Substitutions in a nanobody designed against a DUF3168 protein

The nanobody covered a helix, with neighbouring loops and strands, on a DUF3168 domain-containing protein from Eubacteriales. This surface offered two adjacent aromatic side chains amid polar and charged ones. All structures and binding outcomes described here were computed by a predictive model, and none was measured.

Target sequence: MTGETLSYINSVLKDELEIPYAFMEWQDDPPKAYFVGDYSEGDTPEEDGCQEITFIIDGFTRGSWFSLEKYKQKIEQNIERTAILASGAGVAVSYGNASPVPTGDADLKHIQINLTIKEYKNGR

Starting nanobody: EVQLVESGGRLVRTGGSLRLSCAASGFTFSSIDMGWFRQAPGKEREVVAAIEASDGDTTHASFVKGRFTISRDNAKNTVYLQMNSLKPEDTAVYYCAAERLTVTGGTNKPFYWGQGTQVTVSS

Folding the sequences together gives this model.
């Protein structure tokens, strides 16, 4: 995934959707409910040069599950899109799934949200 | 056995008001976060509002903030949703929800739900 595509996804989550979000780690103390992004790349398909990326968003809180569910709901309802970036690269974002994740700490709640990103080089 | 019983759903006109109630039993109500979901036909359940047990802090979905107020009465084991300025798009089945203490895998959400109460808002 290019730095341009990553910057786009980060800006959508943080600035457009106003998710309390940071990529990989928080530099400051996080808010009560917060989200951390990371990604893994799949095998490059041989067809049109499309790169498929699994974008993983982990949400945490010591507050209520309702707070995590509210942000998951906002992502699920608003994340689906396509875009052409300044380089001419194409990006398609789709919602994958979300699941609660046991933490071993009864007070710490963890939700994992998966997005699928398809990245197309040079106009496709 | 956890039981959540919603009541108060009915037909109202646009601009009208309703108060939903949810009677809870089978758990220590005062220590459990409570909330409301809704589900319109052909759509998934969505969070409407929630209230924390520990400090009474509330959360509302952006589409209902300012029109709906959630509250709880620990003496009566009851959570309420006051719904004002109702719109046709608020038409849905409204579900009371209780936060689960232990989360299991699969398609299960971290909530118990009641049977729901139908709210219908006419033009």
């Amino acid at each position: 995934m290019t730095g341009e595509t990553l910057s786009y996804i980060n800006s959508v989550l943080k600035d457009e959707l106003e998710i309390p979000y940071a990529f990989m780690e928080w530099q400051d103390d996080p808010p009560k409910a917060y989200f951390v992004g990371d990604y893994s790349e799949g095998d490059t398909p041989e067809e049109d040069g499309c790169q498929e990326i699994t974008f993983i968003i982990d949400g945490f809180t010591r507050g209520s599950w309702f707070s995590l569910e509210k942000y998951k709901q906002k992502i699920e309802q608003n994340i689906e899109r396509t875009a052409i970036l300044a380089s001419g690269a194409g990006v398609a974002v789709s919602y994958g799934n979300a699941s609660p994740v046991p933490t071993g700490d009864a007070d710490l709640k963890h939700i994992q949200i998966n997005l699928t990103i398809k990245e197309y080089k040079n106009g496709r | 056995e956890v039981q959540l019983v919603e009541s108060g759903g009915r037909l109202v006109r646009t601009g009208g008001s309703l108060r939903l109630s949810c009677a809870a039993s089978g758990f220590t109500f005062s220590s459990i976060d409570m909330g409301w979901f809704r589900q319109a036909p052909g759509k998934e359940r969505e969070v409407v509002a929630a209230i924390e047990a520990s400090d009474g802090d509330t959360t509302h979905a952006s589409f209902v903030k300012g029109r709906f107020t959630i509250s709880r009465d620990n003496a009566k084991n009851t959570v309420y949703l006051q719904m004002n300025s109702l719109k046709p798009e608020d038409t849905a089945v409204y579900y009371c929800a209780a936060e689960r203490l232990t989360v299991t895998g699969g398609t299960n959400k971290p909530f118990y739900w009641g049977q729901g109460t139908q709210v219908t808002v006419s033009s």

Residues were numbered sequentially along each chain, without an antibody numbering scheme. Initially, the nanobody's third binding loop, CDR3, surrounded target Trp65, while all three loops and framework Phe37 met target Phe66. Framework Glu46 and Val47 lay farther along the helix, by target Gln73.

The first candidate changed aspartate 55 to serine in CDR2 and phenylalanine 111 to leucine in CDR3. Predicted affinity decreased sharply, and no reliable binding arrangement emerged. Asp55 had only grazed target Lys32, whereas Phe111 had rested against target Trp65, Phe66 and Glu69. Losing that broad ring was a plausible cause, although neither substitution was tested alone.

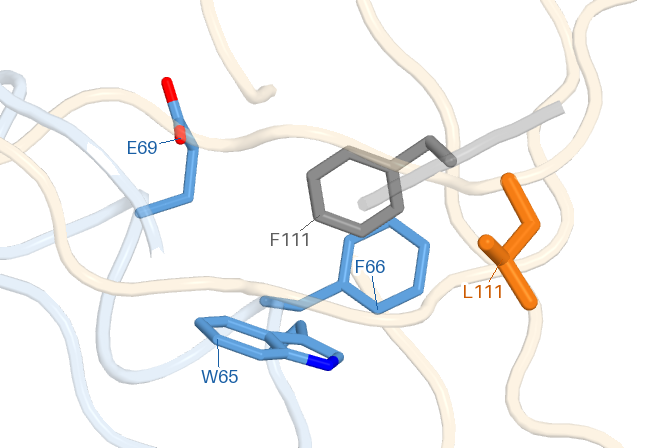
Phenylalanine 111 to leucine, overlaid on the earlier pose, with the old side chain gray, the new one orange, and target Trp65, Phe66 and Glu69 blue. The close-ups each come from a single predicted structure, whose polar contacts are dashed; the text counts only contacts that most of the models share.

Changing proline 110 to leucine in CDR3 gave a better predicted binder, which became the best design so far. Proline had contacted target Trp65; leucine kept that contact and also reached target Pro100. Its longer hydrocarbon side chain probably spanned this nonpolar patch more fully.

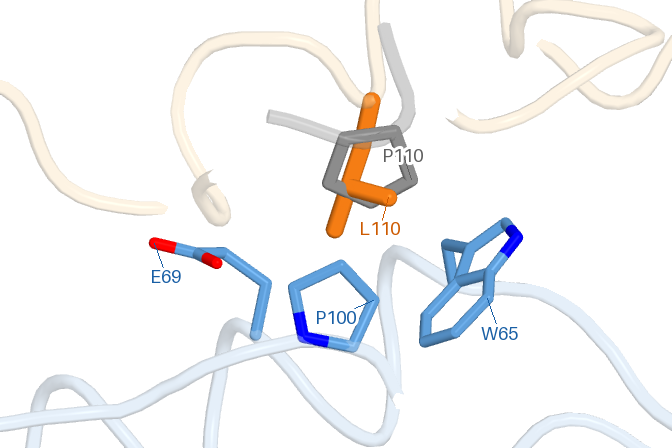
Proline 110 to leucine, with target Trp65, Glu69 and Pro100.

Building on Leu110, the next candidate changed glutamate 52 to tyrosine in CDR2, with glutamate 99 to tyrosine and phenylalanine 111 to methionine in CDR3. The modelled interaction became much weaker, leaving no dependable pose. Glu52 had formed a salt bridge with target Lys32, and Glu99 another with target Lys109; both had also hydrogen-bonded to the target backbone. Both charges and the Phe111 ring disappeared together, so their costs could not be separated.

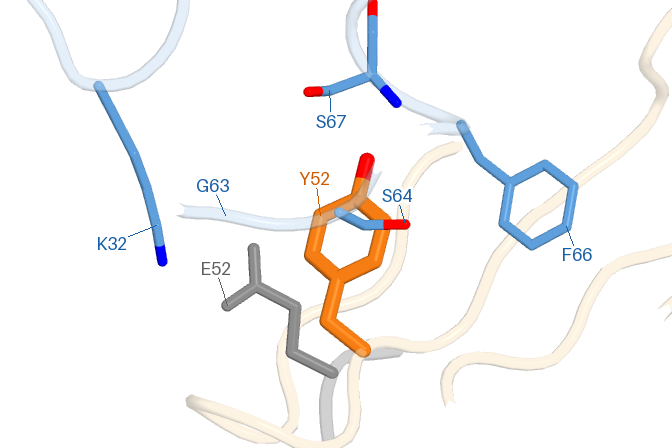
Glutamate 52 to tyrosine, with target Lys32, Gly63, Ser64, Phe66 and Ser67.

Glutamate 99 to leucine, made alone, was predicted to be very harmful, and the nanobody could not be placed with confidence. Leucine could reproduce neither the salt bridge to target Lys109 nor the hydrogen bond to the backbone of target Trp65. Despite its aromatic neighbour, this position seemed to need an acidic group.

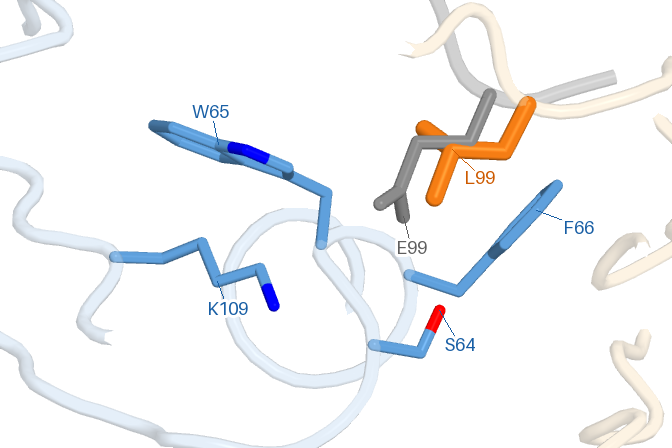
Glutamate 99 to leucine, with target Ser64, Trp65, Phe66 and Lys109.

Three CDR3 substitutions followed: glycine 105 to serine, threonine 107 to serine and leucine 110 to aspartate. The result was a far poorer predicted binder. Neither serine held a contact, whereas Thr107 had lain against target Ala98, Ser99 and Ile111. Asp110 scarcely reached target Trp65, and binder Val103 lost its packing against target Trp65 and Pro100. A charge probably suited this nonpolar patch badly, though the serines may have contributed.

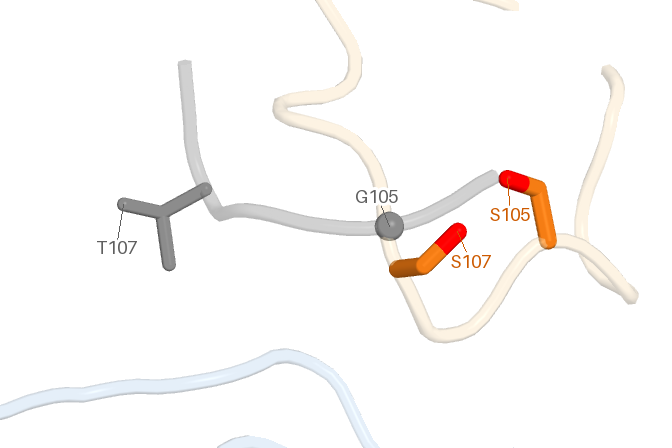
Threonine 107 to serine and glycine 105 to serine, with the old binder overlaid on the new pose.

With leucine 101 to glycine and threonine 102 to valine, both in CDR3, predicted affinity increased, and the pair was carried forward. Neither position engaged the target consistently before or after, and binder Thr107 actually lost its packing. The contacts did not explain the gain.

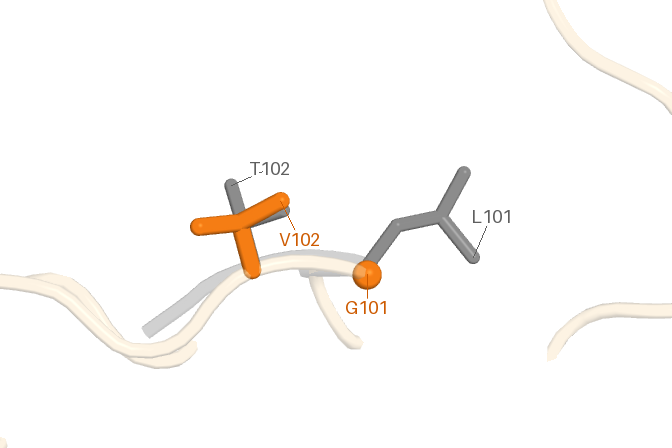
Leucine 101 to glycine and threonine 102 to valine in the binder.

Glycine 105 to proline left predicted affinity about the same and was not kept. Glycine had made no lasting contact, and proline only brushed target Pro102. This part of CDR3 apparently tolerated a more rigid residue without profiting from it.

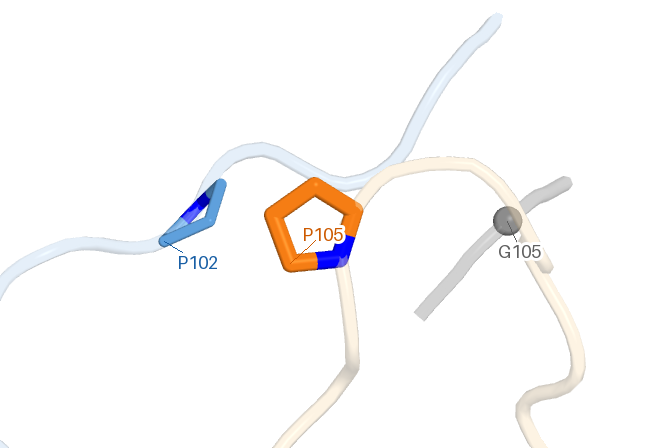
Glycine 105 to proline near target Pro102, with the old binder overlaid on the new pose.

Another candidate combined serine 31 to threonine in CDR1 with glycine 106 to glutamate and threonine 107 to asparagine in CDR3. The set was predicted to be harmless, but was not retained. Position 31 stayed clear of the target, position 106 lost a faint contact with target Pro100, and position 107 remained marginal. There was probably little to lose at these sites.

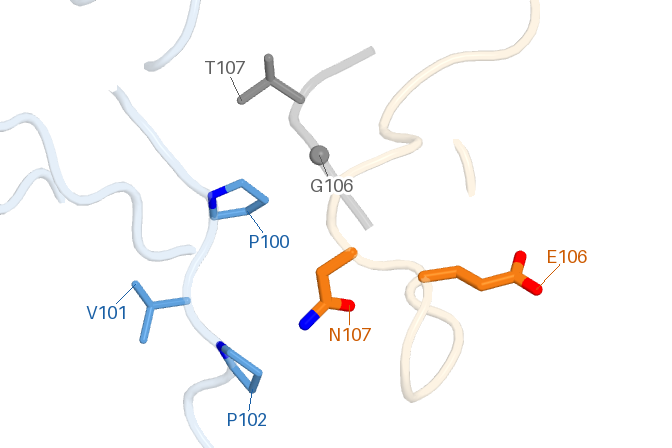
Threonine 107 to asparagine and glycine 106 to glutamate, overlaid in the new pose, with target Pro100, Val101 and Pro102.

Aspartate 33 to histidine and methionine 34 to valine in CDR1, together with leucine 110 to tyrosine, made the modelled interaction weaker. His33 kept the contact with target Ser64 and added target Phe66, which position 34 still only skimmed. Tyr110 met the same partners as leucine. The contacts offered no clear cause, showing that touching more residues need not improve a prediction.

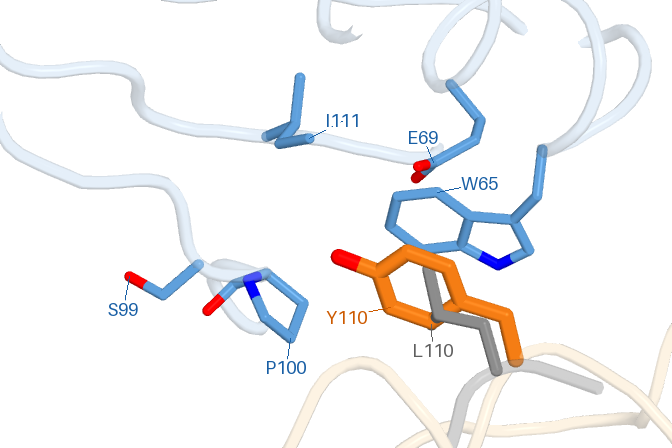
Leucine 110 to tyrosine, with target Trp65, Glu69, Ser99, Pro100 and Ile111.

Pairing threonine 107 to asparagine with leucine 110 to proline produced a poorer predicted binder. Asn107 made no stable contact, while Pro110 still met target Trp65 and Pro100. Contacts shifted elsewhere: binder Val47 lost its packing against target Lys70 and Gln73, while binder Glu46 gained Gln73. The result agreed with the earlier preference for leucine over proline, though asparagine could have played a part.

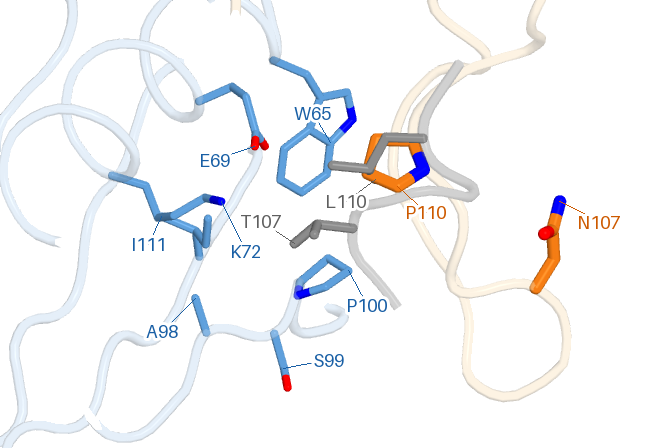
Leucine 110 to proline and threonine 107 to asparagine, with target residues including Trp65, Glu69 and Pro100.

Next came isoleucine 32 to threonine in CDR1, with threonine 107 to asparagine and lysine 109 to glutamine in CDR3. Predicted affinity hardly moved, and the best design so far stood. Binder positions 32 and 109 had no persistent partners in either form, and Asn107 merely grazed target Pro100, consistent with the neutral outcome.

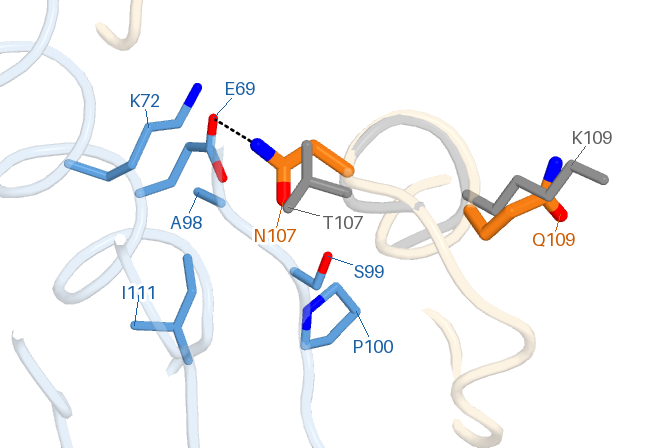
Threonine 107 to asparagine and lysine 109 to glutamine, with target residues including Glu69, Lys72 and Pro100.

Changing glycine 35 to phenylalanine in CDR1 greatly weakened the modelled interaction, and no credible complex was found. Glycine had sat just within reach of target Phe66. A bulky ring there probably crowded the space that the target's own ring occupied.

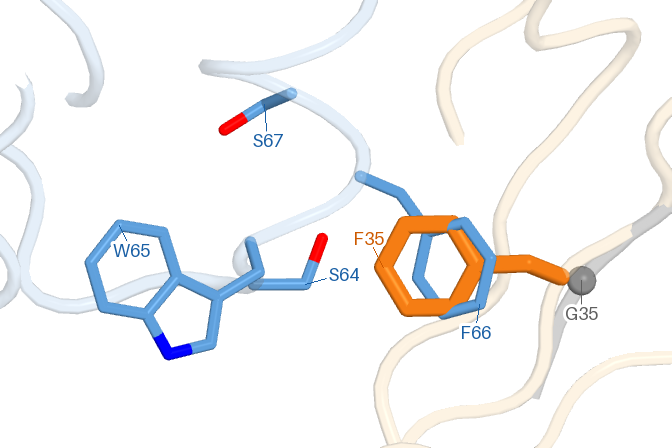
Glycine 35 to phenylalanine, overlaid on the earlier pose, with target Ser64, Trp65, Phe66 and Ser67.

Glutamate 99 to aspartate was predicted to be harmless, though it was not adopted. The shorter side chain gave up the hydrogen bond to target Trp65 and the salt bridge to target Lys109, touching both only lightly. Meanwhile, binder Asp33 gained contact with target Phe66, and binder Thr107 hydrogen-bonded to target Glu69. These gains and the preserved negative charge might explain why aspartate was tolerated where leucine was not.

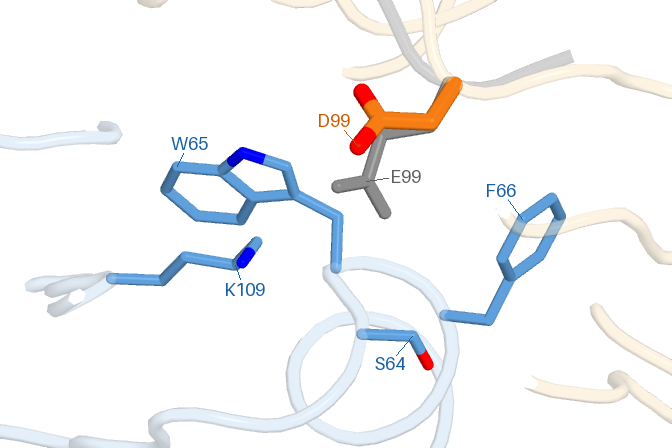
Glutamate 99 to aspartate, with target Ser64, Trp65, Phe66 and Lys109.

After aspartate 55 to tryptophan and leucine 110 to isoleucine, predicted affinity decreased. In the best design so far, Asp55 formed a salt bridge with target Lys32, whereas tryptophan found no steady partner. Ile110 still lay against target Trp65 and Pro100. The lost charge pair was the more visible explanation, but isoleucine's different branching could also have mattered.

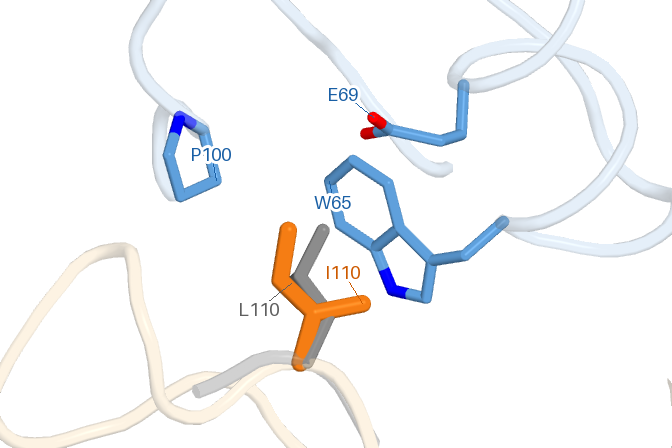
Leucine 110 to isoleucine, with target Trp65, Glu69 and Pro100.

A further candidate changed serine 31 to threonine, glutamate 99 to aspartate and, also in CDR3, asparagine 108 to leucine. The combination was predicted to be helpful and became the best design so far. Thr31 stayed off the target, Asp99 again made only light contacts, and Leu108 newly brushed target Glu69. Binder Thr107 gained a hydrogen bond to that glutamate and packed against target Ala98. Since Asp99 alone had been neutral, its companions may have helped to seat the loop, but neither was isolated.

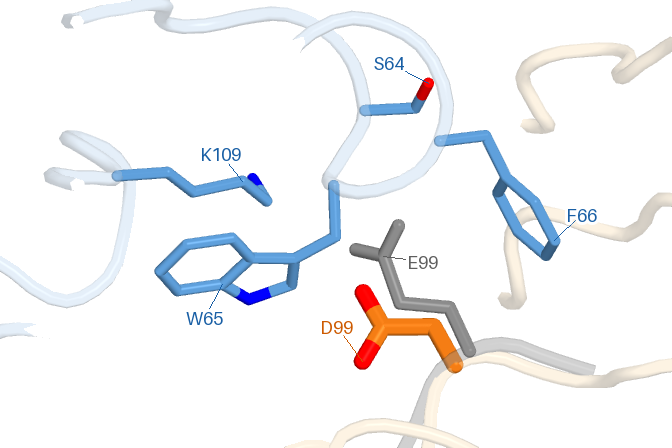
Glutamate 99 to aspartate, shown beside target Ser64, Trp65, Phe66 and Lys109.

On this background, threonine 107 to asparagine alone gave a much poorer predicted binder. Asparagine lost threonine's hydrogen bond to target Glu69 and its packing against target Ala98 and Ile111; new contacts between binder Asp99 and target Trp65 did not compensate. The same substitution had appeared in neutral candidates when Thr107 was barely engaged, suggesting that its cost depended on how the loop sat.

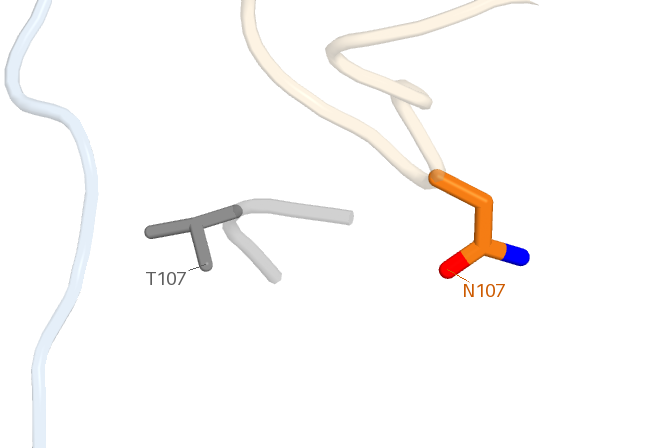
Threonine 107 to asparagine, with the old binder overlaid on the new pose.

The best design overall therefore kept Thr107 and carried the new residues Thr31, Asp99, Gly101, Val102, Leu108 and Leu110. It was a far better predicted binder than the starting nanobody, with a confidently modelled interface.

Final sequence: EVQLVESGGRLVRTGGSLRLSCAASGFTFSTIDMGWFRQAPGKEREVVAAIEASDGDTTHASFVKGRFTISRDNAKNTVYLQMNSLKPEDTAVYYCAADRGVVTGGTLKLFYWGQGTQVTVSS

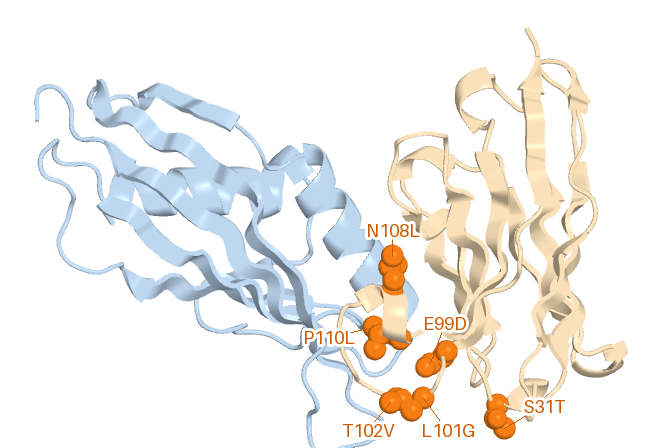
The final complex, with the target pale blue, the binder pale orange and side chains that differ from the start as orange spheres.

The predictions favored a binder that covered target Trp65 and Pro100 with nonpolar Val103 and Leu110, laid aromatic Phe111 across target Trp65 and Phe66, and enclosed the latter with Phe37 and the small Gly35, Ala50 and Ala97. Around this core, they favored acidic residues at binder positions 52, 55 and 57 facing target Lys32, and another at 99 near target Lys109. Binder Glu46, Val47 and Thr59 hydrogen-bonded along the helix, while Thr107 offered both a hydroxyl and a small nonpolar surface. They argued against bulk at binder position 35, a hydrophobic residue at 99 and asparagine in place of an engaged Thr107. Less certainly, because the evidence came from combined substitutions, they also disfavored a charge at 110 and loss of the ring at 111.